# Side-chain changes in a nanobody against UPF0434 protein AWC07_24835

The starting design was a 116-residue nanobody directed at UPF0434 protein AWC07_24835 from Mycobacteriaceae. All structures and binding outcomes here were computed, and none was measured in an experiment.

Target sequence: MIDDKLLNILVCPVDQGPLLLVSSPDGPVLYNPRLRRAYRIEDGIPVLLVDQARDVGDDEHARFTAPGHPADPR

Starting nanobody: EVQLVESGGGLVQPGRSLTLSCAASGFPFRLYVMGWYRQAPGKQRELVAAIFGGRTVYADSVKGRFTISRDNAKNSIYLQMNSLRPEDTALYYCAAIRIPLDSAYWGQGTQVTVSS

Folding the sequences together gives this model.
Amino acid sequence: MIDDKLLNILVCPVDQGPLLLVSSPDGPVLYNPRLRRAYRIEDGIPVLLVDQARDVGDDEHARFTAPGHPADPR
Amino acid sequence: EVQLVESGGGLVQPGRSLTLSCAASGFPFRLYVMGWYRQAPGKQRELVAAIFGGRTVYADSVKGRFTISRDNAKNSIYLQMNSLRPEDTALYYCAAIRIPLDSAYWGQGTQVTVSS
């Protein structure tokens, strides 16, 4: 489990708000549930750049925000 | 090749100050969370401070006494340690922190000893 202090240092570049660490089929991502924007993690590097984010649709949003299923940090 | 080289450790009296430096190379420096960890004998390695995008976090035991800073032009981070106490005695490591694995690239460490 990642240290909570370290997760709090990672904020969305658009709204400066907290991000969720979630699983996806292509690996873990950092997700902004307010703006529905996801940022990929490449080789342990969060790509927190406005022009590199992808939009998240309703089905994926529901999966990312489902109770009890945060991303596996492995 | 990733390299992290710490410097600035030493033996100091309680109440004094030290500045640690870490020079980094071999990775896209400004995209990494950079941090200082420390390990005292018989204890687990613990986070001291971390910095990313102008934001900082500190362990409760050092808050108000230690300051982390970052110079992206020099690919370096620093730890200013004021009001040092004997319990700050430890091997201090520079870290380039990898998410979400909660792992890091590590330097070799620099020893800080606070003793009368």

Numbering is sequential along each chain, and residues belong to the nanobody unless labeled as the target's.

The nanobody sat across the target's N-terminal helix and nearby loops. Framework L47 and CDR3's I97 met target L6, while F52 in CDR2 covered target I9, L10 and L48. CDR1 rested on target I45, and CDR3 ran beside target D43, G44 and P46. This design was the first reference, the running best from which each variant was made and against which it was judged.

## Variant 1

R55→K altered a CDR2 residue lying against target I9 and V11. I99→P replaced a CDR3 residue that touched target I2, L10 and P46 and shared a backbone hydrogen bond with target G44. The pair ranked worse, with no reliable pose. Proline lacks a backbone NH and may have disrupted that bond, although neither change was tested alone.

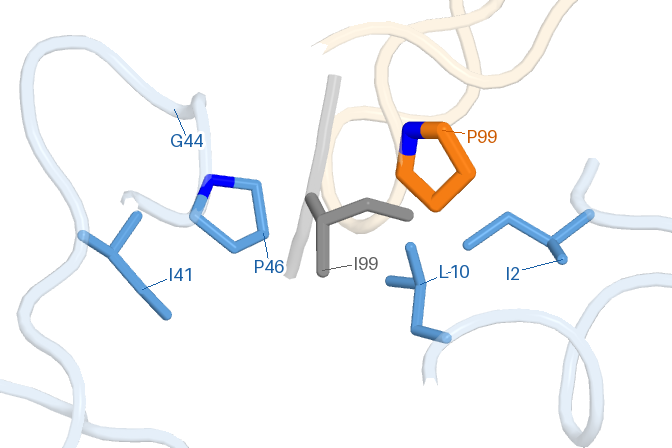
I99→P near target I2, L10, G44 and P46, with the old side chain gray, the new one orange and target residues blue. Only one of the repeated predictions is pictured each time, with dashes for its possible hydrogen bonds; the description keeps to bonds found in a majority of the models.

## Variant 2

In CDR3, L101→V changed a residue without a steady partner, and D102→F one that touched target M1 and I2. Predicted affinity stayed about level, and neither was kept. F102 lay against target D3, L6 and L7, while target I2 lost I99 and gained L47, suggesting an even trade.

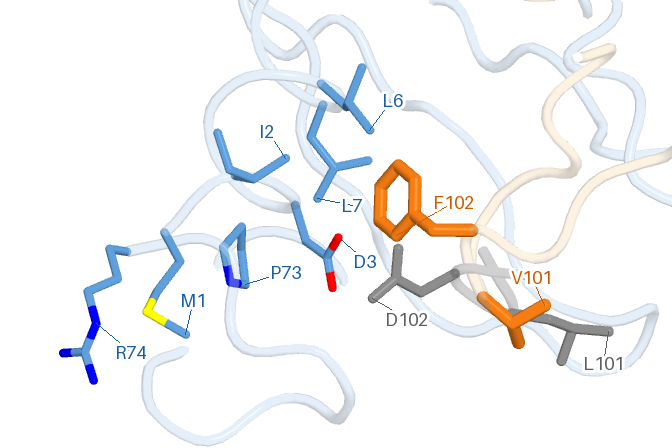
D102→F and L101→V beside target M1, I2, D3, L6 and L7.

## Variant 3

V33→W enlarged a CDR1 residue resting on target I9, and T56→F a CDR2 residue that only grazed it. The variant came out far behind in the prediction and could not be placed with confidence. Tryptophan may have been too bulky so near the helix.

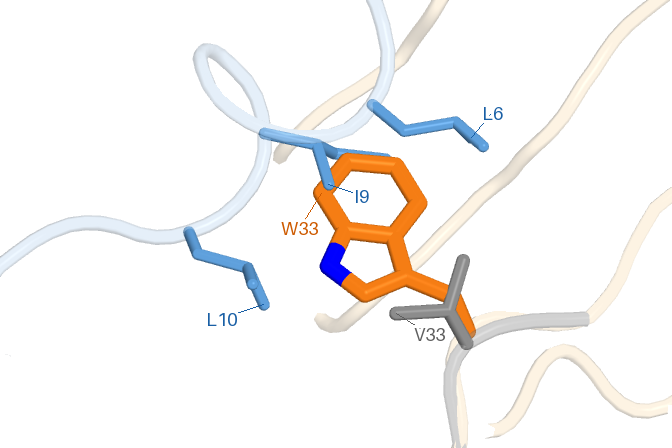
V33→W, overlaid on the reference pose, with target L6, I9 and L10.

## Variant 4

I97→R put a charge where isoleucine had met target L6. By the model, this nanobody was far less likely to bind. No dependable pose emerged, plausibly because leucine offers arginine nothing to offset the cost of shedding water.

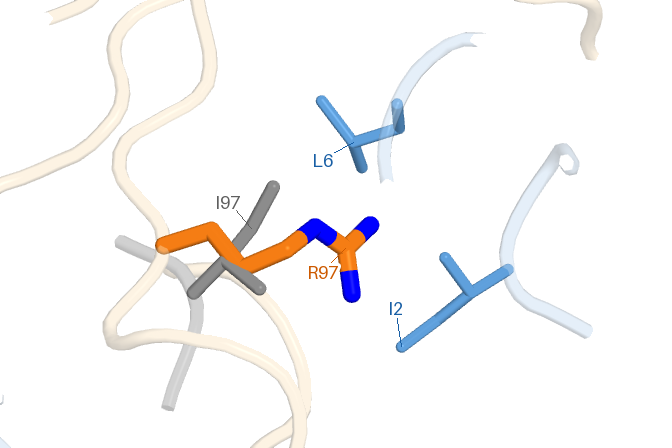
I97→R next to target I2 and L6.

## Variant 5

I99→S shortened the side chain that lay among target I2, L10 and P46. Predicted affinity was far lower, and the pose was uncertain. Serine can still make backbone hydrogen bonds, so lost hydrophobic packing was the likelier cause.

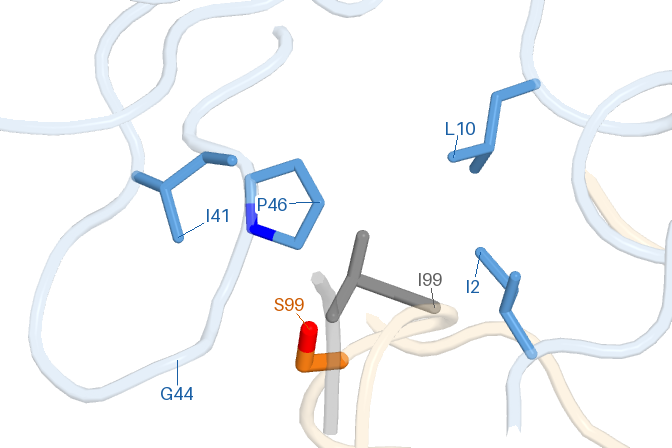
I99→S among target I2, L10, I41, G44 and P46.

## Variant 6

Y32→F removed a hydroxyl from the CDR1 ring on target I45, and T56→D added a charge at the fringe of target I9. The variant ranked about the same, leaving the reference in place. F32 still met target I45, so the hydroxyl seemed dispensable.

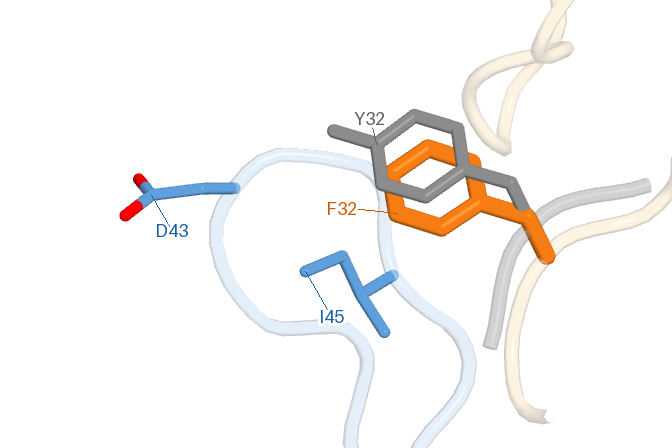
Y32→F beside target D43 and I45.

## Variant 7

I97→R, at the contact with target L6, was paired with D102→E, beside target M1 and I2. The combination was far inferior by the score and gave no trustworthy pose. Arginine's effect in variant 4 was probably explanation enough.

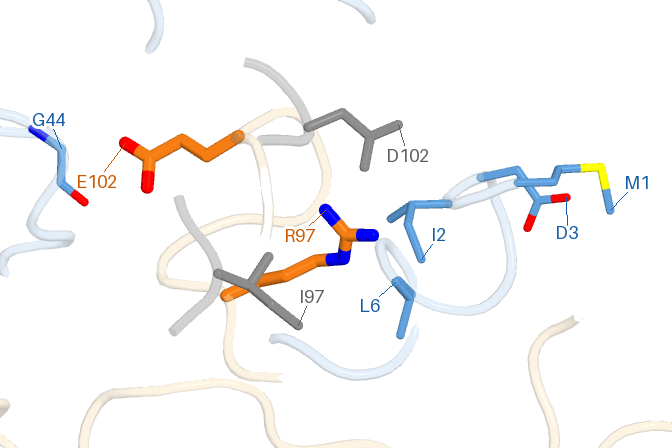
D102→E and I97→R near target M1, I2, D3 and L6.

## Variant 8

T56→M replaced the threonine skimming target I9, and L101→G removed a side chain with no stable contact. This variant ranked better and became the reference. M56 barely reached target I9, and G101 only brushed target M1 and I2. Elsewhere, F52 gained target P46, and I99 exchanged target I2 for I41. Glycine may have let CDR3 settle differently, but the credit could not be divided.

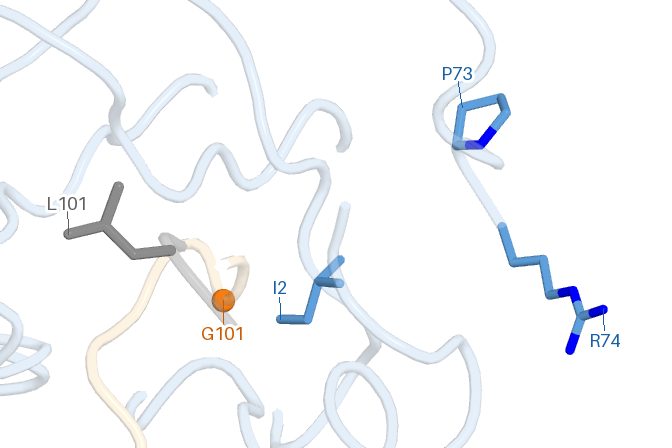
L101→G with target I2, P73 and R74.

## Variant 9

V57→R changed a CDR2 residue against target K5 and I9, while R98→T removed a CDR3 arginine then hydrogen-bonded to the backbone of target D43. The pair ranked far worse, without a credible pose. Repulsion from target K5 and loss of the bond could both have contributed.

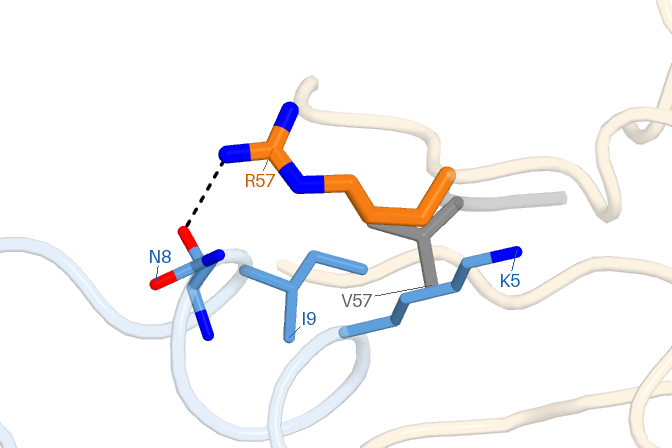
V57→R facing target K5, N8 and I9.

## Variant 10

R55→Y placed a ring by target I9 and V11, and I97→E put an acid at the contact with target L6. Predicted affinity fell sharply, and the complex could not be modeled reliably. Together with variant 4, this suggested that position 97 disfavored either charge, though tyrosine may have added to the loss.

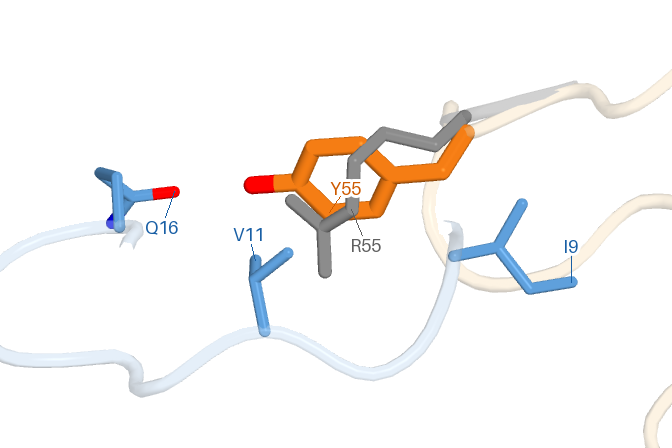
R55→Y, overlaid on the reference pose, with target I9, V11 and Q16.

## Variant 11

V33→H altered a residue now lightly touching target L6, I9 and L10. P100→F replaced the CDR3 proline resting on target L21 and P28. The model rated the variant far less likely to bind and found no convincing pose. Crowding at position 33 or a less rigid CDR3 might have been responsible.

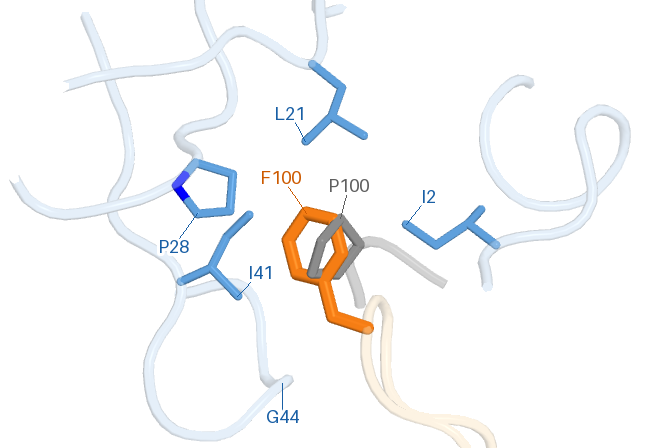
P100→F near target L21, P28 and I41.

## Variant 12

D102→W replaced an aspartate that touched target M1 and hydrogen-bonded to its backbone. It came out behind in the prediction, even though W102 spread over target I2, L6, L7 and L10. The added packing perhaps failed to repay the lost bond and the adjustment needed to fit so large a ring.

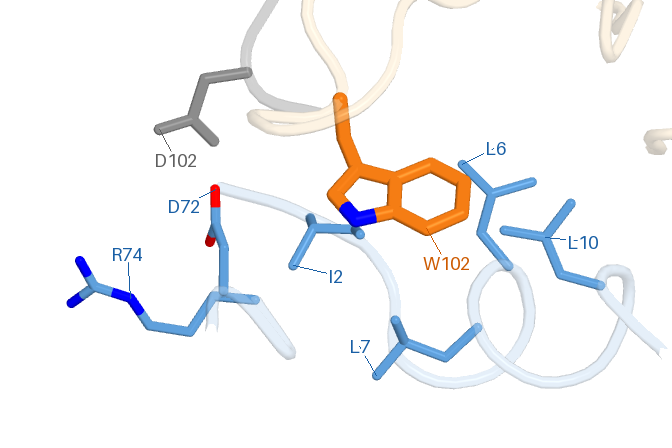
D102→W, with the reference nanobody overlaid on the new pose, near target I2, L6, L7 and L10.

## Variant 13

M56→Y and A59→Y put rings at CDR2 positions that grazed target I9 and K5, respectively. The variant was about equal by the score and was not kept. Neither tyrosine found a firm partner, which probably explained the indifference.

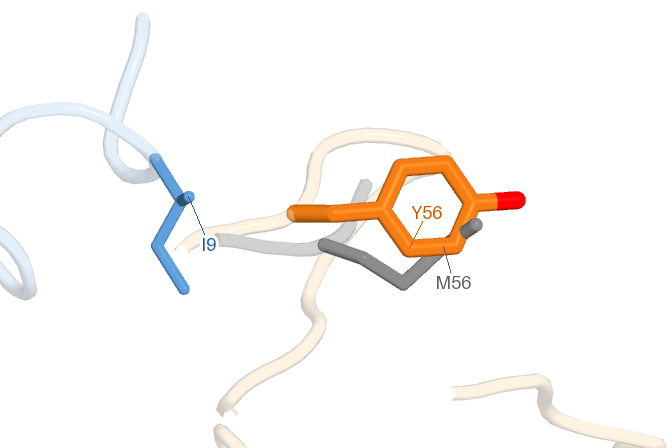
M56→Y beside target I9.

## Variant 14

V33→I enlarged a marginal contact with target L6, I9 and L10, and I99→F put a ring where isoleucine met target L10, I41, G44 and P46. Predicted affinity hardly moved, so the reference stood. I33 pressed on target I9 and L10, and F99 on target L10, L30 and P46. The backbone bond to target G44 disappeared, as did I97's contact with target L6, so gains and losses apparently canceled.

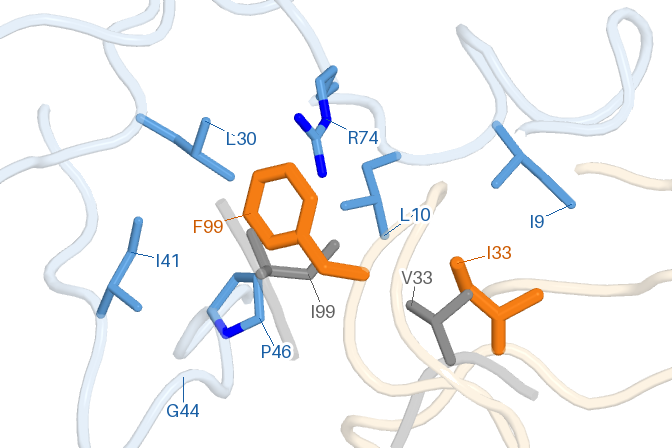
I99→F and V33→I among target I9, L10, L30, G44 and P46.

## Variant 15

L31→R changed a CDR1 residue lying on target I45, and G53→Q added a CDR2 side chain where there had been no steady contact. The pair came out ahead in the prediction, and both were carried forward. R31 stayed on target I45 and formed a salt bridge with target E42, whereas Q53 merely brushed target L48. The bridge was the likelier contributor, though no variant isolated it.

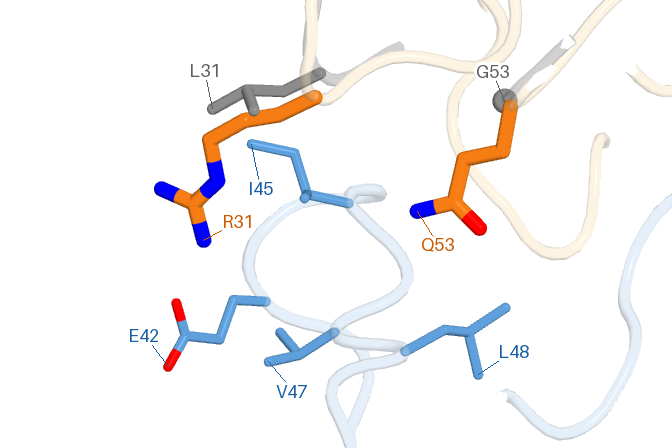
L31→R and G53→Q with target E42, I45, V47 and L48.

## Variant 16

F52→K exchanged the ring covering target I9, L10 and P46 for a charged chain. It ranked far worse. K52 still reached target I9 and L10 but lost target P46, and R31's salt bridge also vanished. Lysine was probably a poor cover for this nonpolar patch.

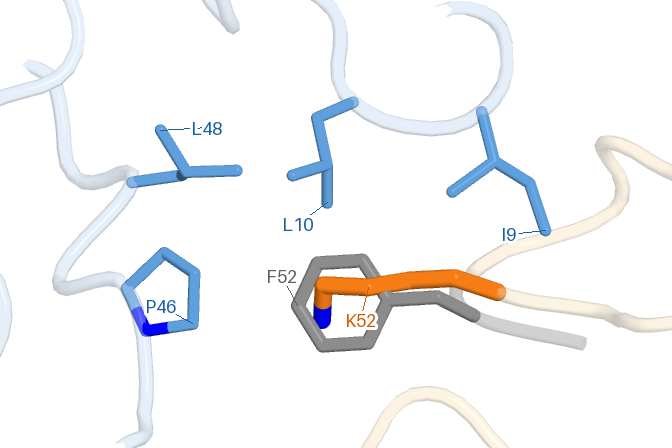
F52→K against target I9, L10, P46 and L48.

## Variant 17

V57→D introduced an acid where valine touched target K5 and I9. Predicted affinity was far higher, making this the new reference. D57 lay against target K5 and hydrogen-bonded to target N8. Target K5 also gained contacts with L47 and A59, lost its salt bridge with D60 and no longer sat near the like-charged K63. This polar side of the helix seemed to suit a small, negative hydrogen-bond acceptor.

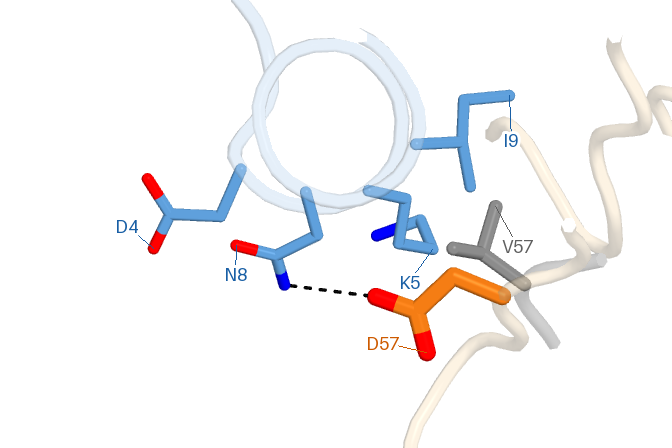
V57→D beside target D4, K5, N8 and I9.

## Variant 18

M56→L changed the residue skimming target I9, and R98→S removed the arginine now salt-bridged to target D43. The variant was inferior by the score. L56 remained peripheral, and S98 scarcely reached target D43 and G44. Since position 56 had tolerated varied side chains, the missing bridge was the probable cause.

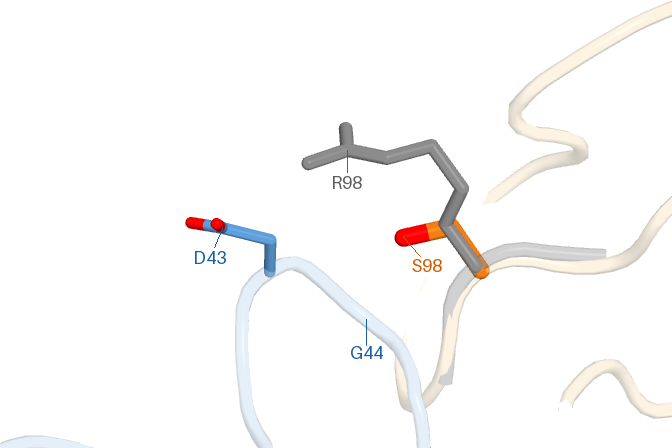
R98→S next to target D43 and G44.

## Variant 19

I51→Y enlarged a CDR2 residue barely in reach of target I9. I99→Q placed a polar amide where isoleucine contacted target L6, L10, I41 and P46. The pair finished far behind in the prediction, with no reliable pose. As with serine, polarity at position 99 was the likely problem, although Y51 could not be excluded.

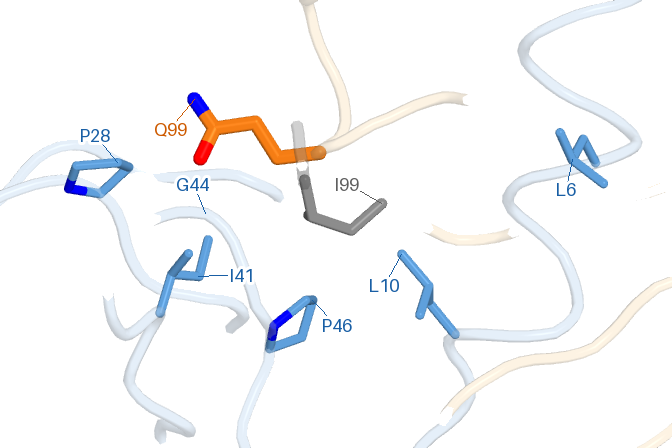
I99→Q among target L6, L10, I41, G44 and P46.

## The final design and what the target favors

Variant 17 was the best overall. It carried L31→R, G53→Q, T56→M, V57→D and L101→G and ranked far better than the start, with a confidently predicted interface.

Final nanobody: EVQLVESGGGLVQPGRSLTLSCAASGFPFRRYVMGWYRQAPGKQRELVAAIFQGRMDYADSVKGRFTISRDNAKNSIYLQMNSLRPEDTALYYCAAIRIPGDSAYWGQGTQVTVSS

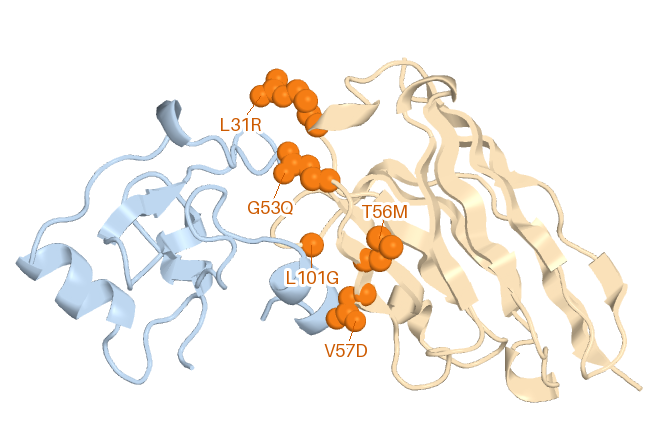
The final complex, with the target pale blue, the nanobody pale orange and side chains that differ from the start as orange spheres.

The predictions favored a hydrophobic center: an aromatic F52 over target I9, L10 and P46, an aliphatic I97 on target L6, and a nonpolar residue at 99, where isoleucine also kept the backbone bond to target G44. Around it they favored complementary charges, most clearly D57 by target K5 and N8, and probably R31 and R98 opposite target E42 and D43. Position 56 was permissive, and glycine at 101 may have helped.

They disfavored charged or polar side chains in that center, and tryptophan at 102 despite its added contacts. Paired changes also cautioned, less certainly, against rings at 33, arginine at 57 and replacing P100.